User: The target is a predicted transcriptional regulator from Haloarchaeobius: MASQRDADGEPFRVRLESADEFYQRIDGGTADALSVRSEAELARLFAPANVRLLRELGSDEPTTVADLAGVLDRDEDEIADALNVLERFGLVRVDPDENGRVERAAVRYDSVEISIPLE

The starting nanobody, numbered sequentially like the target, is: QVQLVESGGGLVQTGDSLRLSCAASGRISDVYFIGWFRQAPGKERELVAAIFGLGDSTYYADFAKGRFTISRDNAKNMLYLRMSSLKPEDTAVYYCAAEVLDPDGRPPRYYSYWGQGTQVTVSS

Backbone model:
Amino acid sequence: MASQRDADGEPFRVRLESADEFYQRIDGGTADALSVRSEAELARLFAPANVRLLRELGSDEPTTVADLAGVLDRDEDEIADALNVLERFGLVRVDPDENGRVERAAVRYDSVEISIPLE
Amino acid sequence: QVQLVESGGGLVQTGDSLRLSCAASGRISDVYFIGWFRQAPGKERELVAAIFGLGDSTYYADFAKGRFTISRDNAKNMLYLRMSSLKPEDTAVYYCAAEVLDPDGRPPRYYSYWGQGTQVTVSS
Repeated sequence: MASQRDADGEPFRVRLESADEFYQRIDGGTADALSVRSEAELARLFAPANVRLLRELGSDEPTTVADLAGVLDRDEDEIADALNVLERFGLVRVDPDENGRVERAAVRYDSVEISIPLE
Repeated sequence: QVQLVESGGGLVQTGDSLRLSCAASGRISDVYFIGWFRQAPGKERELVAAIFGLGDSTYYADFAKGRFTISRDNAKNMLYLRMSSLKPEDTAVYYCAAEVLDPDGRPPRYYSYWGQGTQVTVSS
């Protein structure tokens, strides 16, 4: 191949489950989905503001916090804080400025899949 | 990498209180999940209490509610389990465990880290 095939394409998977169910399912190593253990946490992580932020970000080209603030009509510090949270959970990557503050970000996945067991 | 070392176990009497400690190497404020498990002889390991999520959510197993309190001290990298009104059925090895998310993986990888355990024995 002239270039390595892009391995991206898999969604970021999120599963609503109890902590006990999560650890019973895990063989002490890794899981293929983020385990969110309450409806309130799911709602906070994927609140409308965060969903709009994710959808505004570019997949391959980082978007600056300044541009995001302008497009979304949001405060830069608020966007930087949200991006730090999203980065901690692996949804975005961030590039810091010289002071360590988030300067730009990009999404790491093409889509998000959320599984809510209804039994 | 996270290393976890439990302490504070021992032999106590029914009705006593005991505080378990878990010292972590690595910043526990950055972990996705940190908590206590226990395993009694001949039984499966079970979750006792945990701190997880964005808002410092806590979980307690039914047998622990009202009797056990989980807490952490991020400055000292310590996790605690205060156990009160202990009963013989609380006799077990208690383990501290943490789950760290490595967001740089594709897909992201979660790594579990376990301590070696500390024995709690509650006599009649």

Expert: All structures and binding outcomes here are computed predictions, not measurements.

User: What's the effect on binding of tyrosine in place of the binder's Glu99?

Expert: Neutral, as predicted. This CDR3 position keeps its contact with target Phe22 and trades a salt bridge to Arg37 for packing against Ile26. Those effects may offset each other. The starting design remains the current lead.

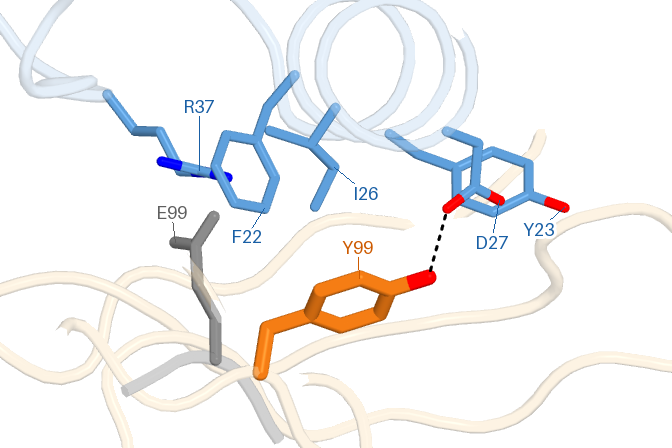
Tyrosine (orange) in place of Glu99 (gray), with target Phe22, Ile26 and Arg37 (blue). In every panel, a dashed line is a polar contact in that particular model; a bond that most other predictions lack is treated as absent in the text.

User: Does glutamate in place of Phe33 raise, lower or preserve binding?

Expert: It raises predicted binding. In CDR1, phenylalanine rested against target Arg37; glutamate forms a salt bridge with it and hydrogen-bonds to target Tyr23, probably a better chemical match. The pose shifts, bringing binder Leu47, Ala50 and Phe52 against Tyr23. This becomes the current lead.

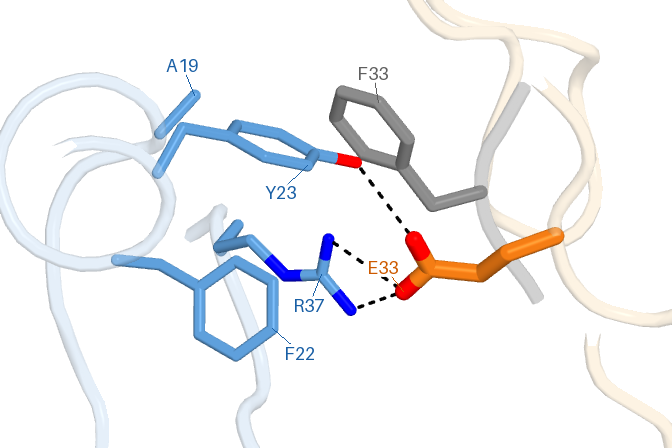
Glutamate in place of Phe33, with target Tyr23 and Arg37.

User: Is binding better with phenylalanine in place of Glu33, proline in place of Leu101 and serine in place of Gly105?

Expert: No, it is predicted to be worse, and the variant has no reliable pose. Losing Glu33's salt bridge may matter, but the changes also involve Leu101, which touched target Phe89, and Gly105, whose backbone bonded to target Tyr109.

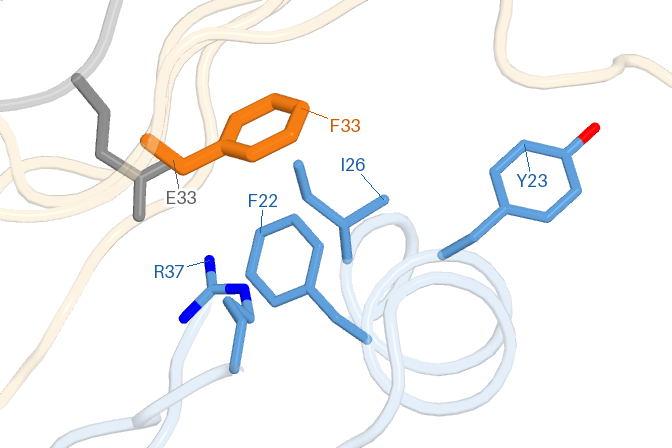
Phenylalanine in place of Glu33, with target Tyr23 and Arg37.

User: True or false: methionine in place of Pro103, phenylalanine in place of Gly105 and serine in place of Tyr110 would favor binding.

Expert: False; they are expected to disfavor it strongly. The variant's placement is uncertain, but serine probably cannot cover target Phe22, Ile26 and Ala31 as Tyr110 did. The other two CDR3 changes may also disturb the loop.

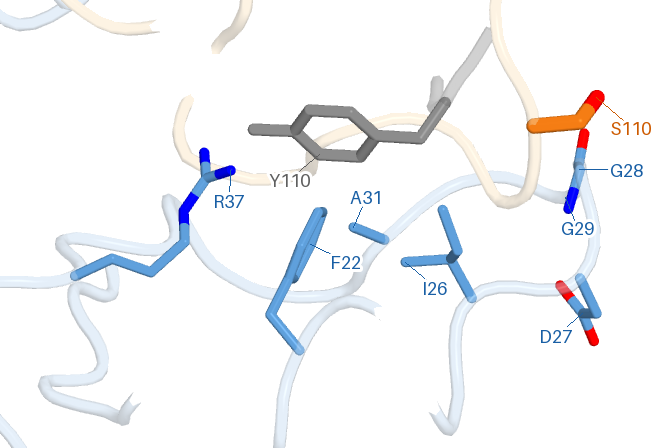
Serine in place of Tyr110, overlaid on the earlier pose, with target Phe22, Ile26 and Ala31.

User: Valine in place of Phe52, arginine in place of Gly53 and isoleucine in place of Tyr59: gain, loss or wash?

Expert: A large predicted loss, with no dependable structure. In CDR2, Phe52 lay against target Tyr23 and Arg37, while Tyr59 covered target Ala19, Asp20 and Tyr23 and hydrogen-bonded to Asp20. Removing both rings plausibly strips that patch, and arginine may crowd the loop.

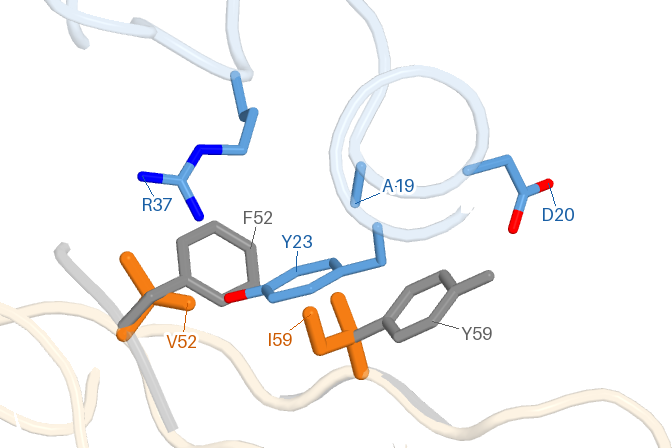
Isoleucine in place of Tyr59 and valine in place of Phe52, overlaid on the earlier pose, with target Asp20, Tyr23 and Arg37.

User: Classify phenylalanine in place of Glu33 with proline in place of Tyr110: affinity-enhancing, affinity-reducing or neutral?

Expert: Strongly affinity-reducing, by prediction. No clear pose emerges. Phenylalanine cannot make Glu33's polar contacts, and proline lacks both Tyr110's aromatic ring and its backbone NH, so either could contribute.

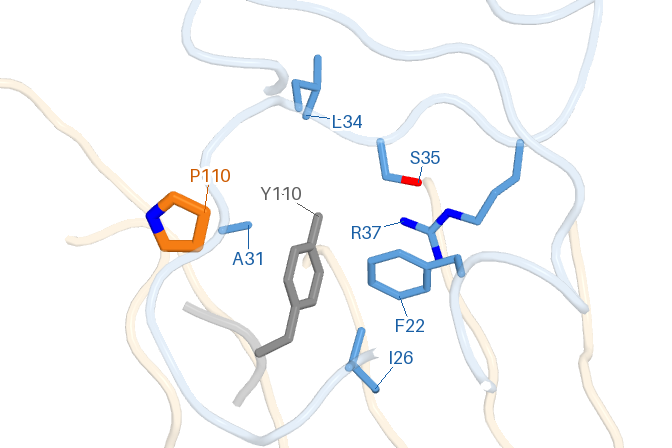
Proline in place of Tyr110, overlaid on the earlier pose, with target Phe22, Ile26 and Ala31.

User: What's the effect of tyrosine in place of Phe52, serine in place of Gly55 and glycine in place of Pro108?

Expert: Positive, as modeled. Tyr52 keeps the old ring's contacts and adds target Ala19. Ser55 hydrogen-bonds to target Arg44, where glycine had no steady partner. These gains may outweigh position 108 losing its backbone bond to target Ala31. All three changes carry forward.

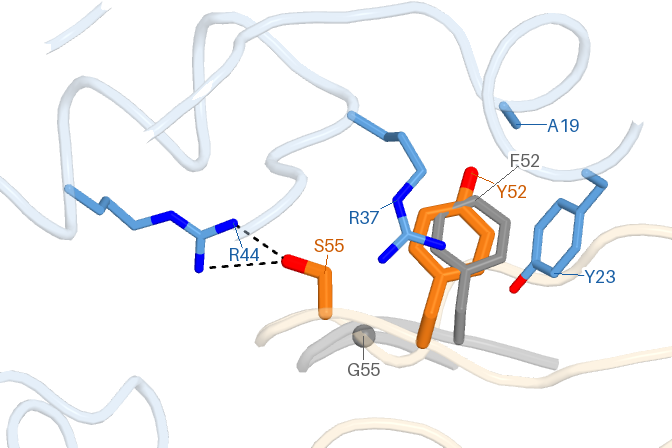
Tyrosine in place of Phe52 and serine in place of Gly55, with target Ala19, Tyr23, Arg37 and Arg44.

User: Do glutamine in place of Tyr32, glutamate in place of Asp104 and phenylalanine in place of Tyr110 raise, lower or preserve binding?

Expert: They raise computed binding and join the current lead. Gln32 retains only tyrosine's contact with target Phe89, and position 104 loses a marginal touch on target Arg108. Phe110 still covers target Phe22, Ile26 and Ala31, exchanging a hydrogen bond to Arg25 for a backbone bond to Gly29. The contacts don't readily explain the gain.

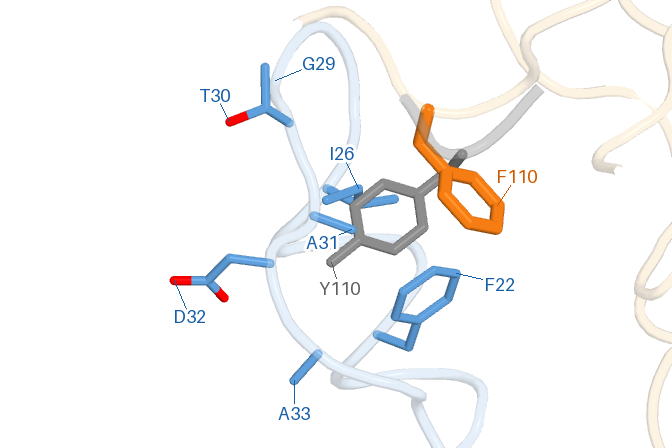
Phenylalanine in place of Tyr110, with target Phe22, Ile26, Gly29 and Ala31.

User: Is binding better with glutamate in place of Tyr52, glutamate in place of Asp56 and isoleucine in place of Tyr59?

Expert: No, far worse in the prediction, and the new contacts are unresolved. Both CDR2 rings around target Ala19 disappear, a likely cost. Lengthening Asp56 might also upset its salt bridge with target Arg88.

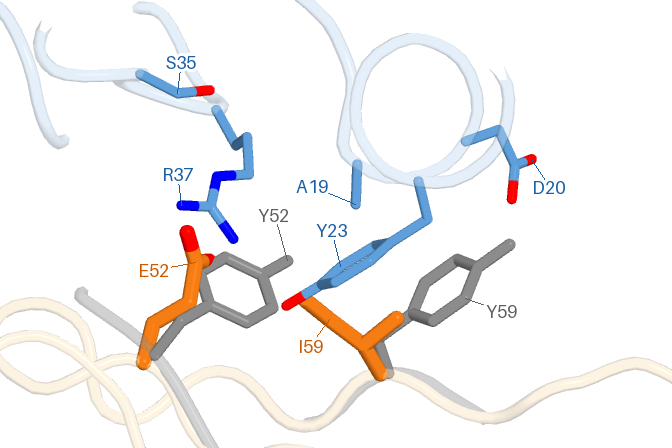
Glutamate in place of Tyr52 and isoleucine in place of Tyr59, overlaid on the earlier pose, with target Ala19, Asp20 and Arg37.

User: True or false: phenylalanine in place of both Ala50 and Tyr52 would favor binding.

Expert: False; predicted binding falls sharply, without a trustworthy pose. Ala50 sat against target Tyr23, where a ring may not fit. Earlier leads tolerated Phe52, making position 50 the likelier cause, though it isn't tested alone.

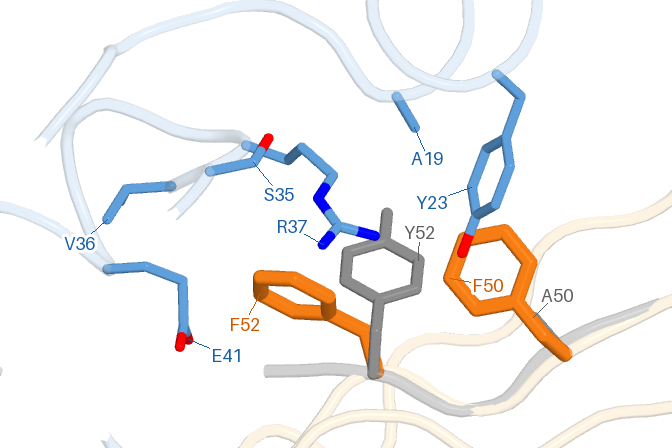
Phenylalanine in place of Ala50 and Tyr52, overlaid on the earlier pose, with target Ala19, Tyr23 and Arg37.

User: Glutamine in place of Glu33 and tyrosine in place of Gly53: gain, loss or wash?

Expert: A large computed loss, leaving the binding geometry uncertain. Glutamine lacks the charge that paired with target Arg37. Gly53's backbone bonded to target Arg88, an approach that a bulky ring could obstruct.

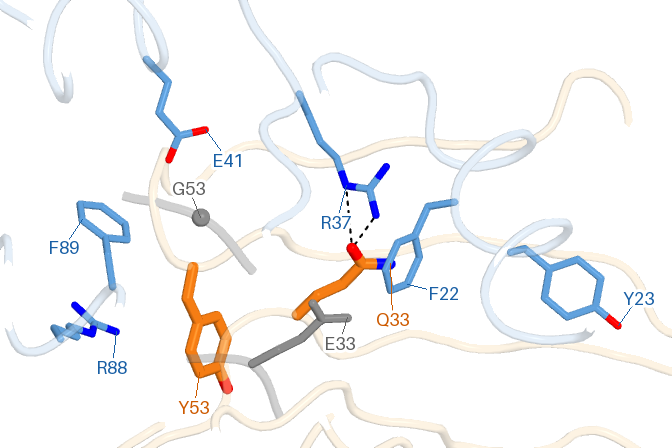
Glutamine in place of Glu33 and tyrosine in place of Gly53, with target Tyr23, Arg37 and Arg88.

User: How would you classify phenylalanine in place of Glu33, glycine in place of Ser55 and tyrosine in place of Phe110?

Expert: Strongly affinity-reducing in the model, with no settled pose. These reversions remove the side chains bonding to target Tyr23, Arg37, Glu41 and Arg44. That probably matters more than restoring Tyr110, which earlier leads carried.

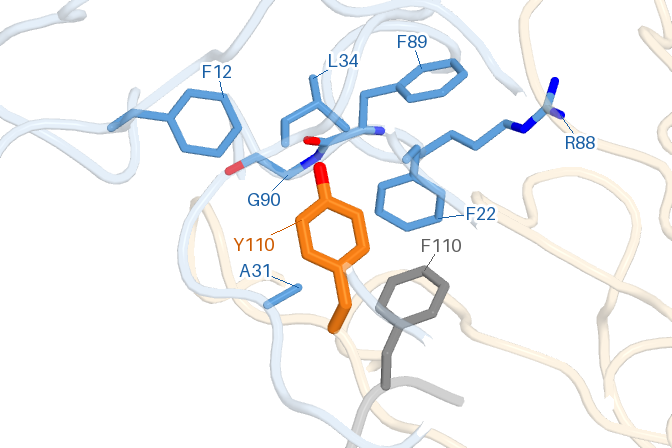
Tyrosine in place of Phe110, overlaid on the earlier pose, with target Phe22, Ala31 and Leu34.

User: What's the effect of isoleucine in place of Asp30 and proline in place of Leu101?

Expert: Positive, by prediction, so both enter the current lead. Asp30 only grazed target Arg88, whereas Ile30 rests against target Glu87. Position 101 moves from target Phe89 and Gly90 to Arg88 and Gly90. Binder Arg27 gains a salt bridge with Glu87, and binder Gln32 gains hydrogen bonds with Arg88. Removing a negative charge near Glu87 may help, as may stiffening CDR3.

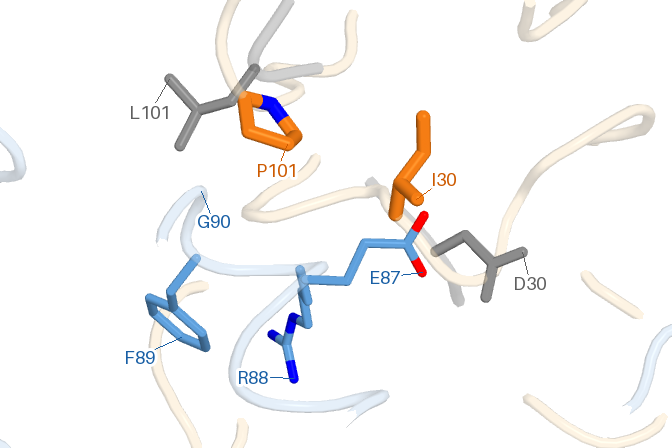
Isoleucine in place of Asp30 and proline in place of Leu101, with target Glu87, Arg88, Phe89 and Gly90.

User: Does isoleucine in place of Val31 raise, lower or preserve binding?

Expert: It preserves predicted binding. Either CDR1 residue bonds to target Arg88 through its backbone, so the extra carbon seems to add little. Val31 stays.

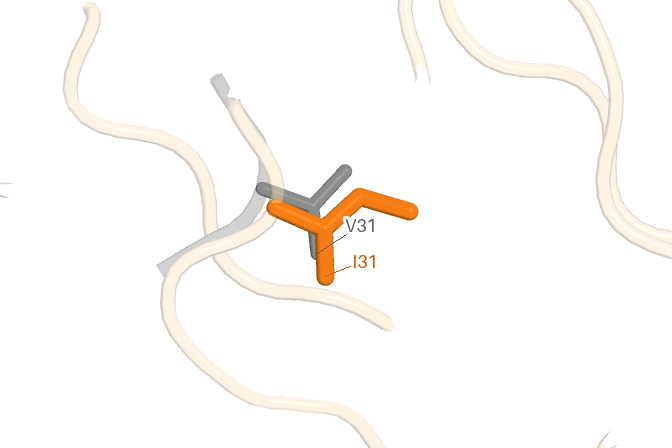
Isoleucine in place of Val31, with no target residue near enough to draw.

User: Is binding better with isoleucine in place of Val31, phenylalanine in place of Gly53 and tyrosine in place of Glu99?

Expert: No, it is expected to be far worse, and the variant cannot be placed reliably. Ile31 was neutral alone, as was Tyr99 in the starting design, and Glu99 now has no steady partner. Suspicion therefore falls on bulk at position 53, beside target Arg88.

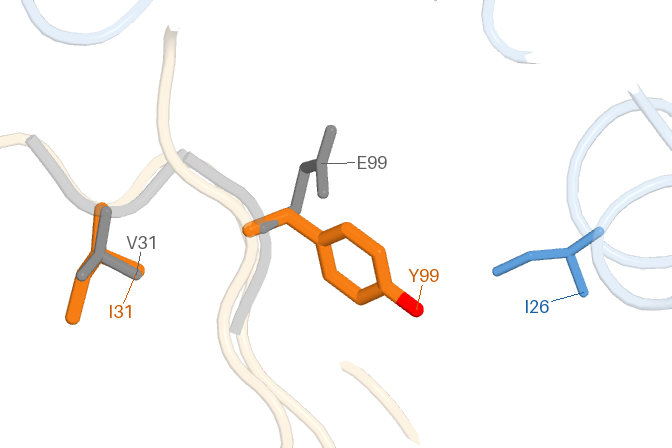
Tyrosine in place of Glu99 and isoleucine in place of Val31, overlaid on the earlier pose, with target Ile26.

User: True or false: alanine in place of Glu33, arginine in place of Leu54 and alanine in place of Gly108 would favor binding.

Expert: False; modeled binding drops steeply, with no convincing pose. Leu54 nestled against target Glu41, Arg44 and Phe89, where arginine could be repelled by Arg44. Glu33's charge is also gone, while Gly108 made only glancing contact. No single cause is isolated.

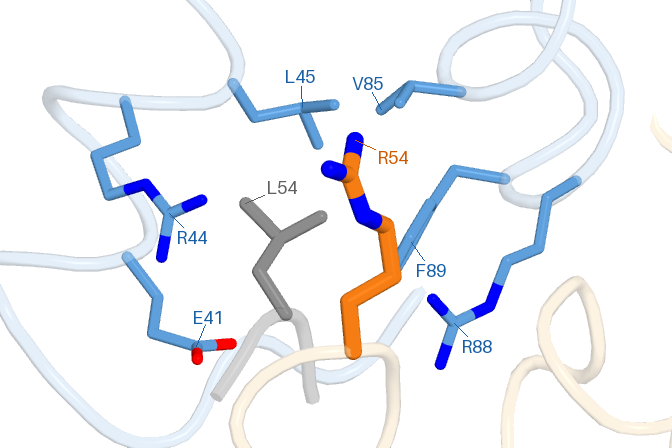
Arginine in place of Leu54, overlaid on the earlier pose, with target Glu41, Arg44 and Phe89.

User: Which design is best overall?

Expert: The current lead, which last gained Ile30 and Pro101, is predicted to bind far better than the start: QVQLVESGGGLVQTGDSLRLSCAASGRISIVQEIGWFRQAPGKERELVAAIYGLSDSTYYADFAKGRFTISRDNAKNMLYLRMSSLKPEDTAVYYCAAEVPDPEGRPGRFYSYWGQGTQVTVSS

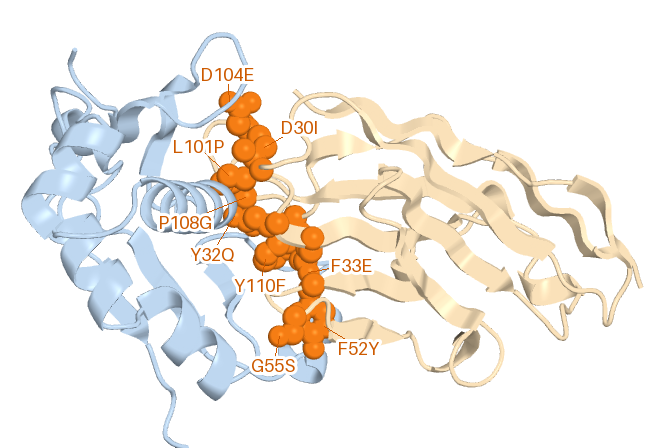
The final complex, with the target pale blue, the binder pale orange and side chains that differ from the start as orange spheres.

User: What does this target want from a binder?

Expert: The predictions favor glutamate at binder position 33, pairing with target Arg37 and Tyr23; it is the only gain traced to a single change. They also favor aromatic rings at 52 and 59 around target Ala19 and Tyr23, and at 110 over Phe22, Ile26 and Ala31. Binder Leu54 and Ser55 supply packing and a hydrogen bond at target Arg44, while CDR1 and Pro101 engage the target from Glu87 to Gly90.

The warnings come from combined changes and are less certain. The predictions discourage removing the charge at 33, adding bulk at 50 or 53, putting a positive charge at 54, and giving up the rings at 52, 59 or 110.